Student: The target is a beta/gamma crystallin 'Greek key' domain-containing protein from Physalacriaceae, possibly just one domain of it.

Target sequence: MYFSTKSVAAFILSTLAFAYAAPAGVYFCVDPSFQGSCAYVTAEAGTCISFAAGDSWNKAISSILPDVSTVCTFYSAVNCTGTTFQVTKEYATLVGTGFNEQASSFACS

Starting minibinder: QNVLMIKFEREPGKPLRAVITASGIKSEEEALEKAEEALEIIRERLGKKDRTAIVEVYAKDTKYIFEYEGNKLVKKEEIKQ

Backbone model:
């Protein structure tokens, strides 16, 4: 009896419940309007994700969409150092924010 | 630290290519689970117009490559690094 329907619904509800202690996720792309190369990253809240100088993602991000109720701080240098830009909502473009193509690391919570 | 990073590109006329890095992947079964999770996330973000996908999963000593047509796994490879 616990096979398909109840398991699927329970897994969906359990997935939402599993998010209660939750990984924080963010979606971002190299071009505005979520065009070009994109990535989705989840990690434990507070985990710093860095892009080394040779990484194609370093200084490349132009659009950002955090998961619902997720706040991400983007940093101008690696290891979550340098100047910051806090993202609490969708940015279809970072042009005009001072942080377009400036991020070298980020952390979400 | 449980980090999952899914990188992908979309180009007209080419398969969706996704690259997954995740900690703790120690088997093909775990790699496939992560590949399917990643495809669900990516297709939701891109809509349903990308039907063919190639997913690379980087494990500790092994790269797994899974090729999908729609939701059907049609090819898999394992490459020791």
């Amino acid at each position: 009896m616990y096979f398909s329907t109840k398991s699927v619904a329970a897994f969906i509800l359990s997935t939402l419940a599993f998010a209660y202690a939750a990984p924080a996720g963010v979606y971002f792309c190299v071009d505005p309007s979520f065009q070009g190369s994109c990535a989705y990253v989840t990690a434990e809240a507070g985990t710093c994700i860095s892009f080394a100088a040779g990484d194609s993602w370093n200084k490349a991000i132009s659009s950002i969409l955090p998961d619902v109720s997720t706040v991400c701080t983007f940093y101008s240098a690696v290891n979550c150092t340098g100047t910051t830009f806090q993202v609490t909502k969708e940015y279809a473009t970072l042009v005009g924010t001072g942080f377009n193509e400036q991020a070298s690391s980020f952390a979400c919570s | 630290q449980n980090v999952l990073m899914i990188k992908f590109e979309r180009e007209p006329g080419k398969p969706l290519r996704a690259v997954i890095t995740a900690s703790g992947i120690k088997s093909e079964e775990e790699a496939l689970e992560k590949a399917e999770e990643a495809l669900e996330i990516i297709r939701e973000r891109l809509g349903k117009k990308d039907r063919t996908a190639i997913v690379e999963v980087y494990a500790k000593d092994t790269k797994y490559i899974f090729e999908y047509e729609g939701n059907k796994l049609v090819k898999k490879e394992e490459i020791k690094q």

Tutor: The structures and the effects of every substitution are inferred by computation, not measured.

Student: What would you expect I6L+R10K in the binder to do to binding strength?

Tutor: Probably weaken it. In the parent, I6 lies on the first strand and makes a backbone hydrogen bond with target Y40, while loop residue R10 bonds to the backbone of target F34. Leucine is less suited to strands and lysine offers fewer hydrogen bonds, but the mutant has no reliable placement to test either idea.

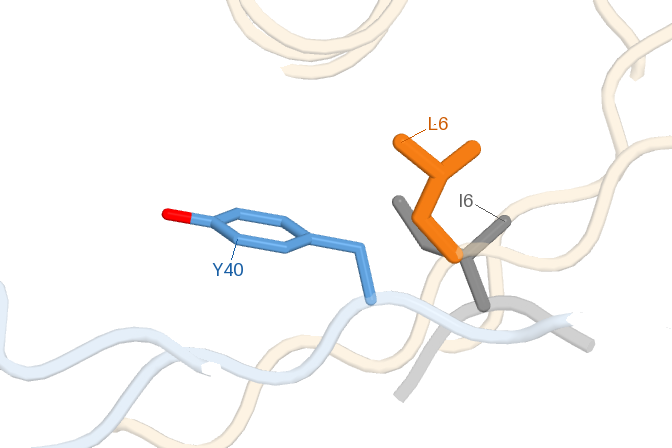
I6L beside target Y40, with the old side chain gray, the new one orange and the target's residues blue. In every panel, a dashed line is a polar contact in that particular model; the text follows the consensus of the predictions, so the two can differ.

Student: Does L4Y+F8L favour binding or disfavour it?

Tutor: It strongly disfavours it, by prediction. On that same strand, L4 pairs its backbone with target T42, and F8 rests against target Y27, C38 and A39 while bonding to the C38 backbone. The mutant's position is uncertain. Losing the aromatic ring may be costly, though L4Y could share the blame.

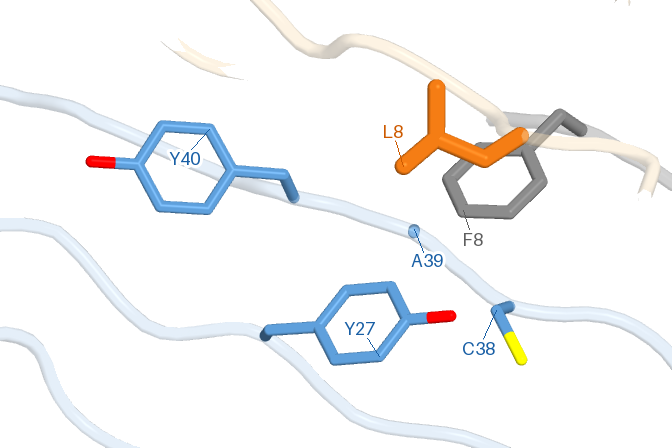
F8L with target Y27, C38, A39 and Y40.

Student: In what direction, if any, would I6H+F8Y move predicted binding?

Tutor: Downward, with no dependable binding arrangement. Histidine puts a polar ring where the binder's strand pairs with target Y40, and tyrosine adds a hydroxyl to the ring lying against target Y27. Either might be awkward to accommodate.

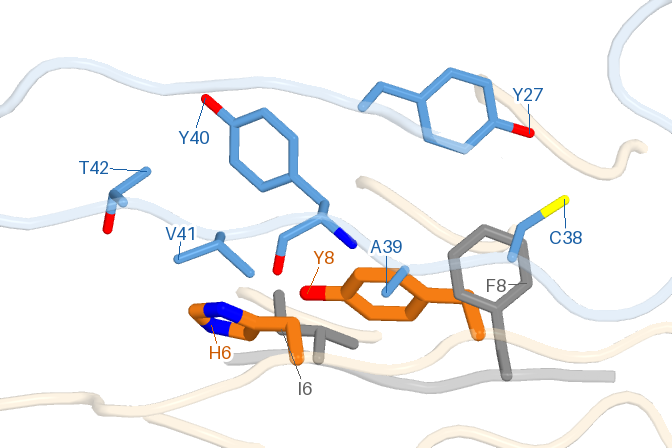
F8Y and I6H, laid onto the parent's pose, with target Y27 and C38 to T42.

Student: Can the L4F+F8Y mutant out-bind the parent?

Tutor: No, it is predicted to fall short, and its contacts are unresolved. Both mutants carrying F8Y lose ground, which casts suspicion on the hydroxyl. Each has a second substitution, however, here a bulky ring opposite target T42.

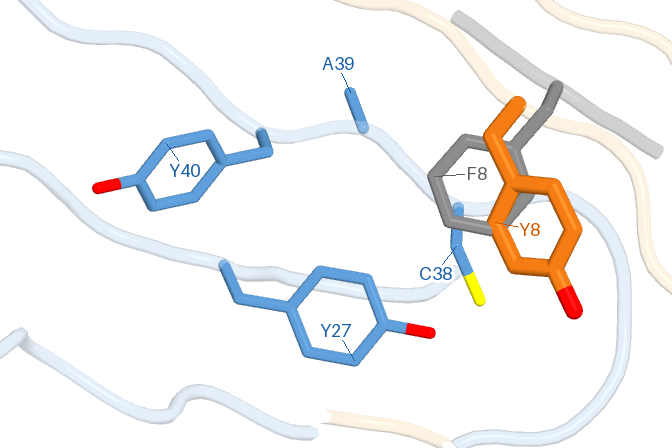
F8Y with target Y27, C38, A39 and Y40.

Student: What would you expect from Q1S+I6R?

Tutor: Probably much weaker binding. The binder's Q1 only grazes target E44 and T47, so it seems to have little to lose. I6R brings a long, charged side chain into the middle of the paired strand. That is the likelier culprit, but there is no trustworthy complex to confirm it.

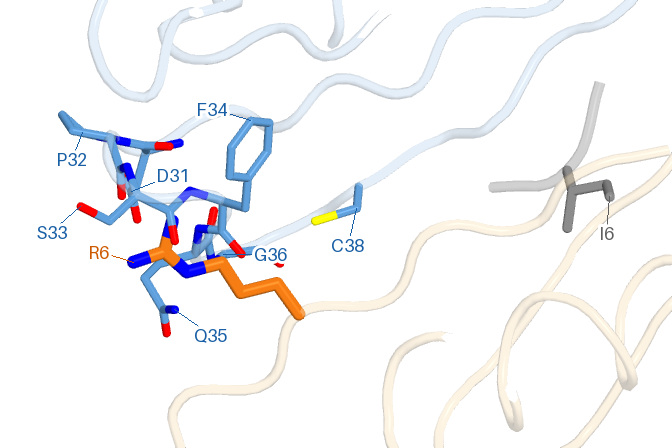
I6R, laid onto the parent's pose, with target D31 to G36 and C38.

Student: Is Q1Y+R45M favourable or unfavourable?

Tutor: Unfavourable, as modelled. R45, on the binder's first helix, leans against target L65 and forms a salt bridge with target D67. Methionine keeps much of the length but has no charge for that bridge. The mutant cannot be placed with confidence, and the terminal tyrosine may also matter.

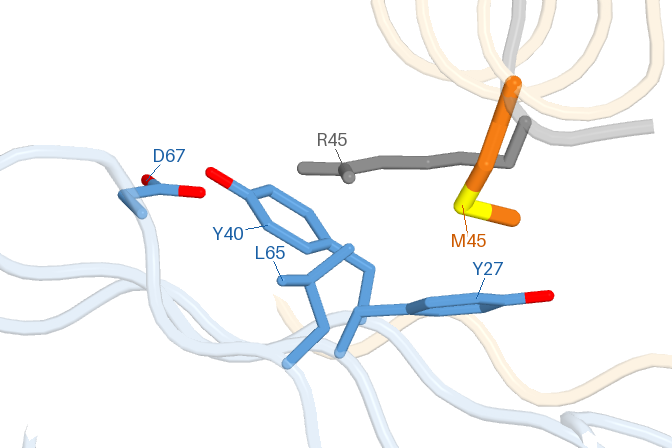
R45M, laid onto the parent's pose, with target Y27, Y40, L65 and D67.

Student: Which way would I41F+R45Q shift binding?

Tutor: The prediction is downward. The binder's I41, on the same helix, sits against target Y40, where phenylalanine may be too large. Glutamine can hydrogen-bond but cannot replace the charge facing target D67. Both are inferences from the parent, since the mutant's placement is unclear.

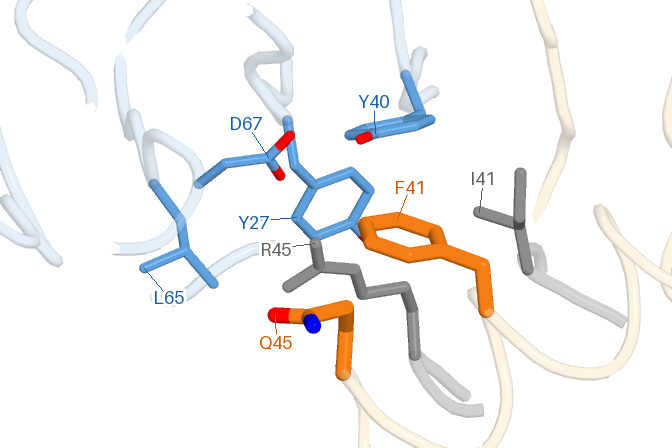
R45Q and I41F with target Y27, Y40, L65 and D67.

Student: Can N2D+I41S beat the parent?

Tutor: No, it is expected to bind less well. The binder's N2 only skims target T42, A43 and E44, and an aspartate there could repel E44. Serine removes most of the hydrophobic surface that I41 offers target Y40. No convincing complex emerges to distinguish those costs.

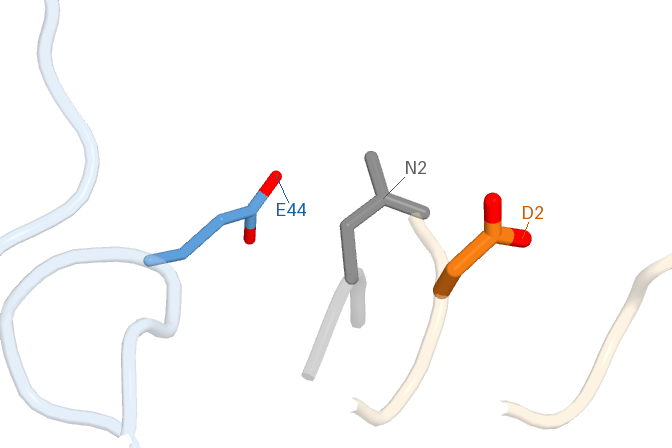
N2D, laid onto the parent's pose, with target E44.

Student: What should I41Y+R45I do to binding strength?

Tutor: Probably weaken it, again leaving the binder's position uncertain. Tyrosine enlarges the side chain facing target Y40, while isoleucine is short and uncharged, so cannot form the bridge to target D67. More bulk at one position evidently offers no rescue for the pair.

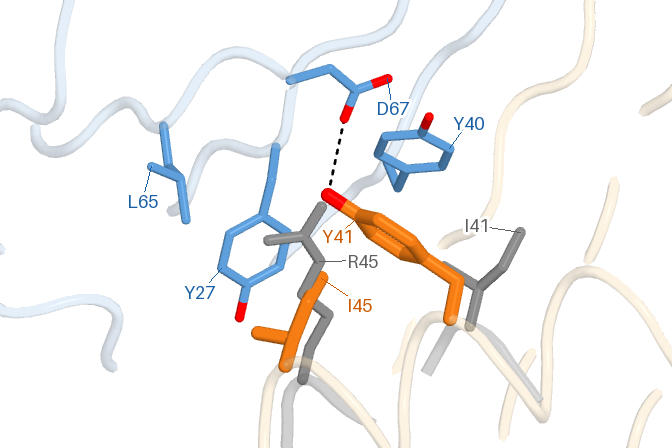
R45I and I41Y with target Y27, Y40, L65 and D67.

Student: Does Q1E+R45Q help or hinder?

Tutor: It hinders predicted binding, and the contacts cannot be trusted. Glutamate brings a negative charge near target E44, as glutamine removes the positive one near target D67. Every mutant with a neutral residue at binder position 45 has fared worse, which suggests the charge matters, although none changes it alone.

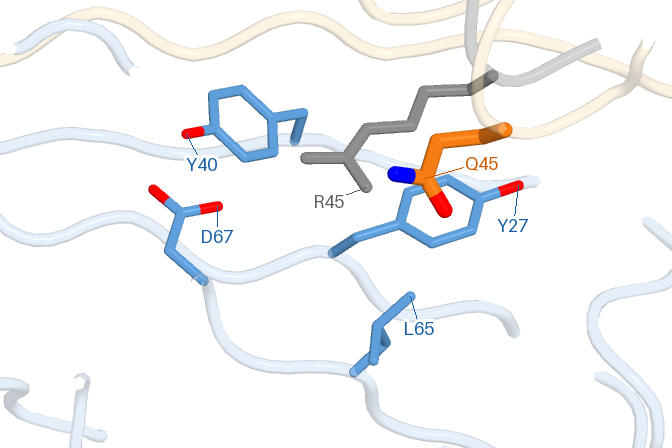
R45Q with target Y27, Y40, L65 and D67.

Student: Where would L4D+I6V move binding?

Tutor: Its predicted strength stays about level, though the binder sits differently. V6 now makes the backbone bond with target T42 that L4 made, instead of pairing with target Y40, and D4 just brushes target A43 and E44. The strand seems to slide by two residues, which backbone pairing can permit. The parent stays.

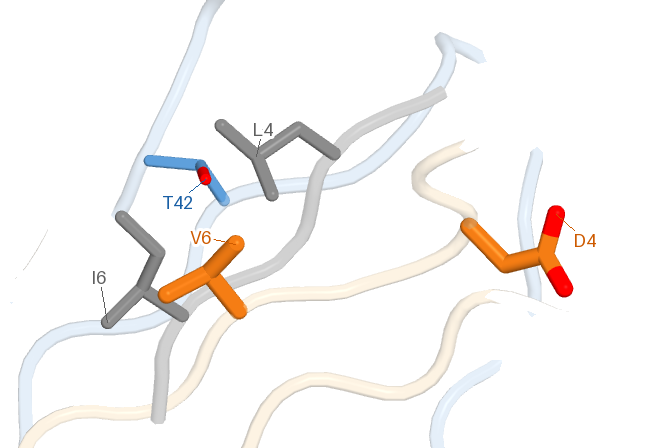
I6V and L4D with target T42, the old binder laid onto the new pose.

Student: Can Q1L+N2K out-bind the parent?

Tutor: No, the prediction is a tie. L1 settles against target T47, while K2 stays as peripheral as the asparagine. Binder M5 gains contact with target W57, and binder F8 with target Y40, but binder E9 loses its hydrogen bond and packing with target S37. These may cancel, and neither substitution is kept.

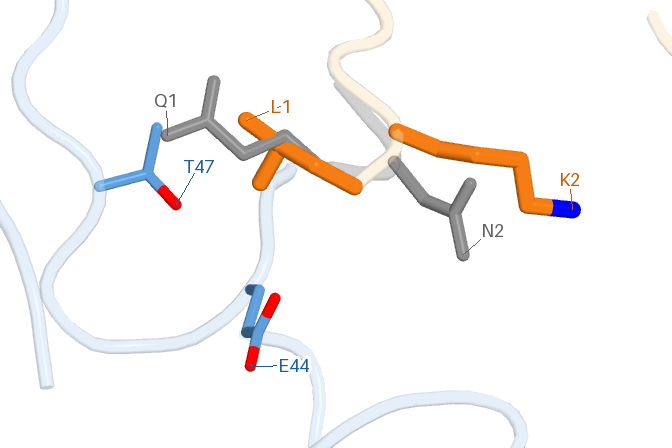
N2K and Q1L with target E44 and T47.

Student: What would you expect Q1H+K48L to do?

Tutor: Probably strengthen binding, so this becomes the parent. Neither H1 nor L48, both in loops, holds a steady contact with the target, so any effect looks indirect. The binder's M5 reaches target W57, its F8 reaches target Y40, and its R45 hydrogen-bonds to Y40, while its E9 loses packing with target S37. The first two gains also appear in the tied mutant, so they hardly explain the improvement alone.

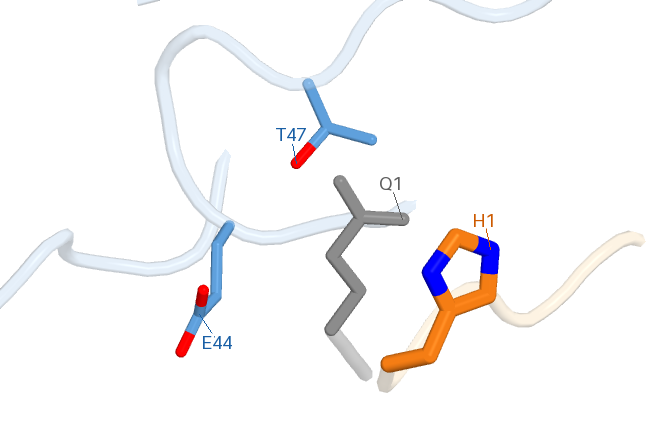
Q1H with target E44 and T47.

Student: Does N2H+F8T favour binding or disfavour it?

Tutor: It disfavours it in the prediction, so the parent stands. H2 remains at the fringe, like N2. T8 keeps the backbone bond with target C38 and adds a hydrogen bond to target Y27, but gives up the ring's packing against target Y27, C38, A39 and Y40. Binder I6 picks up contact with Y40. A small polar group seems a poor exchange for that broad aromatic surface.

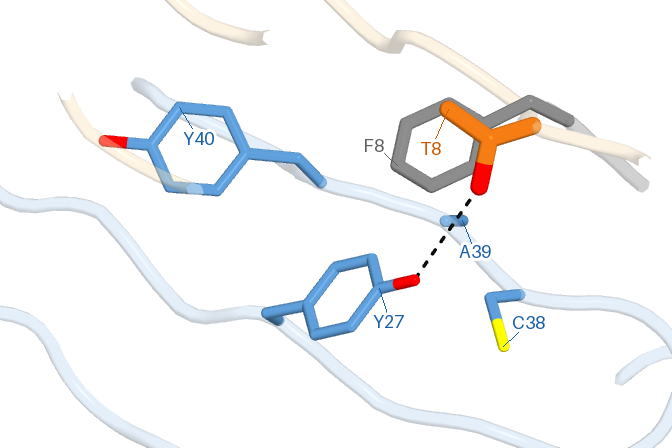
F8T with target Y27, C38, A39 and Y40.

Student: In what direction would F8W+R45K move binding?

Tutor: Sharply upward, by prediction, and both are carried forward. W8 lays a larger ring against target Y27, C38 and A39, though without F8's contact with target Y40 or its backbone bond to C38. K45 preserves the salt bridge with target D67 and rests against Y40 instead of hydrogen-bonding to it. Elsewhere, binder H1 gains a backbone bond with target E44, binder M5 meets target F51, and binder L46 leaves Y40. A broader ring with the charge retained is a plausible explanation, but neither substitution can take sole credit.

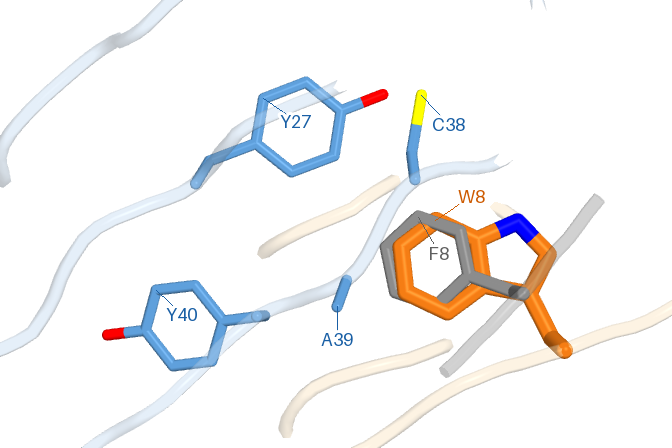
F8W with target Y27, C38, A39 and Y40.

Student: Can H1Q+A53V out-bind this parent?

Tutor: Yes, it is predicted to, and both are kept. Restoring Q1 trades the histidine's backbone bond with target E44 and packing against target T47 for glancing contacts. Position 53, on the binder's third strand, has no lasting target contact as either residue. Meanwhile, binder W8 gains the backbone bond with target C38, binder R10 meets target G36 and binder L46 returns to target Y40, though binder L4 loses packing with target T42. Valine suits strands and may steady the fold, but the substitutions' own contacts do not explain the gain.

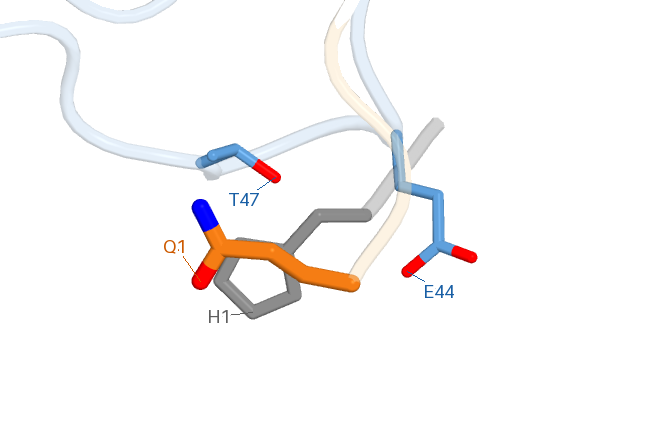
H1Q with target E44 and T47.

Student: Which design comes out best overall?

Tutor: That last mutant, which amounts to F8W+R45K+K48L+A53V on the starting binder. Its predicted binding is far better than the start's, with a confidently modelled interface.

Final sequence: QNVLMIKWEREPGKPLRAVITASGIKSEEEALEKAEEALEIIREKLGLKDRTVIVEVYAKDTKYIFEYEGNKLVKKEEIKQ

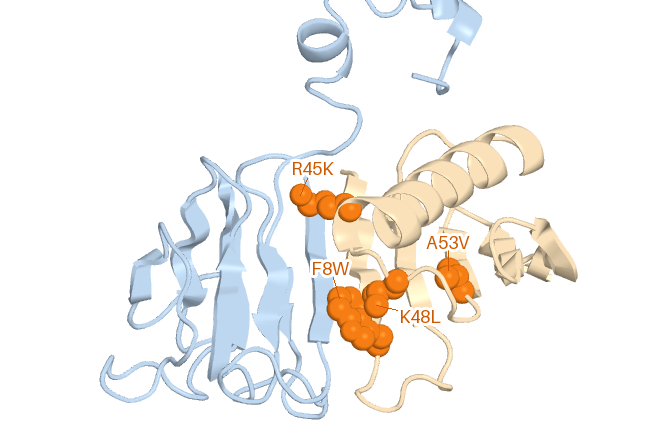
The whole final complex, with the target pale blue, the binder pale orange and side chains differing from the start as orange spheres.

Student: So what does this target want from a binder?

Tutor: The predictions favor a strand that pairs with the target's own, with binder L4, I6 and W8 making backbone bonds to target T42, Y40 and C38. Hydrophobic side chains support it: binder V3 against target I49, and binder M5 against target V41 and W57. Binder position 8 does best with a large aromatic ring over target Y27 and C38 to Y40, and binder R10 adds a hydrogen bond to target Q35.

From the helix, they favor aliphatic residues at binder 41 and 46 against target Y40, and a positive charge at 45 for target D67. Binder L48 and V53 accompany gains without steady contact, and positions 1 and 2 show no clear preference.

The things to avoid are leucine, threonine or tyrosine at binder 8, a neutral residue at 45, serine or an aromatic ring at 41, and leucine, histidine or arginine at 6. Every substitution comes with a partner, so each of these preferences is an inference.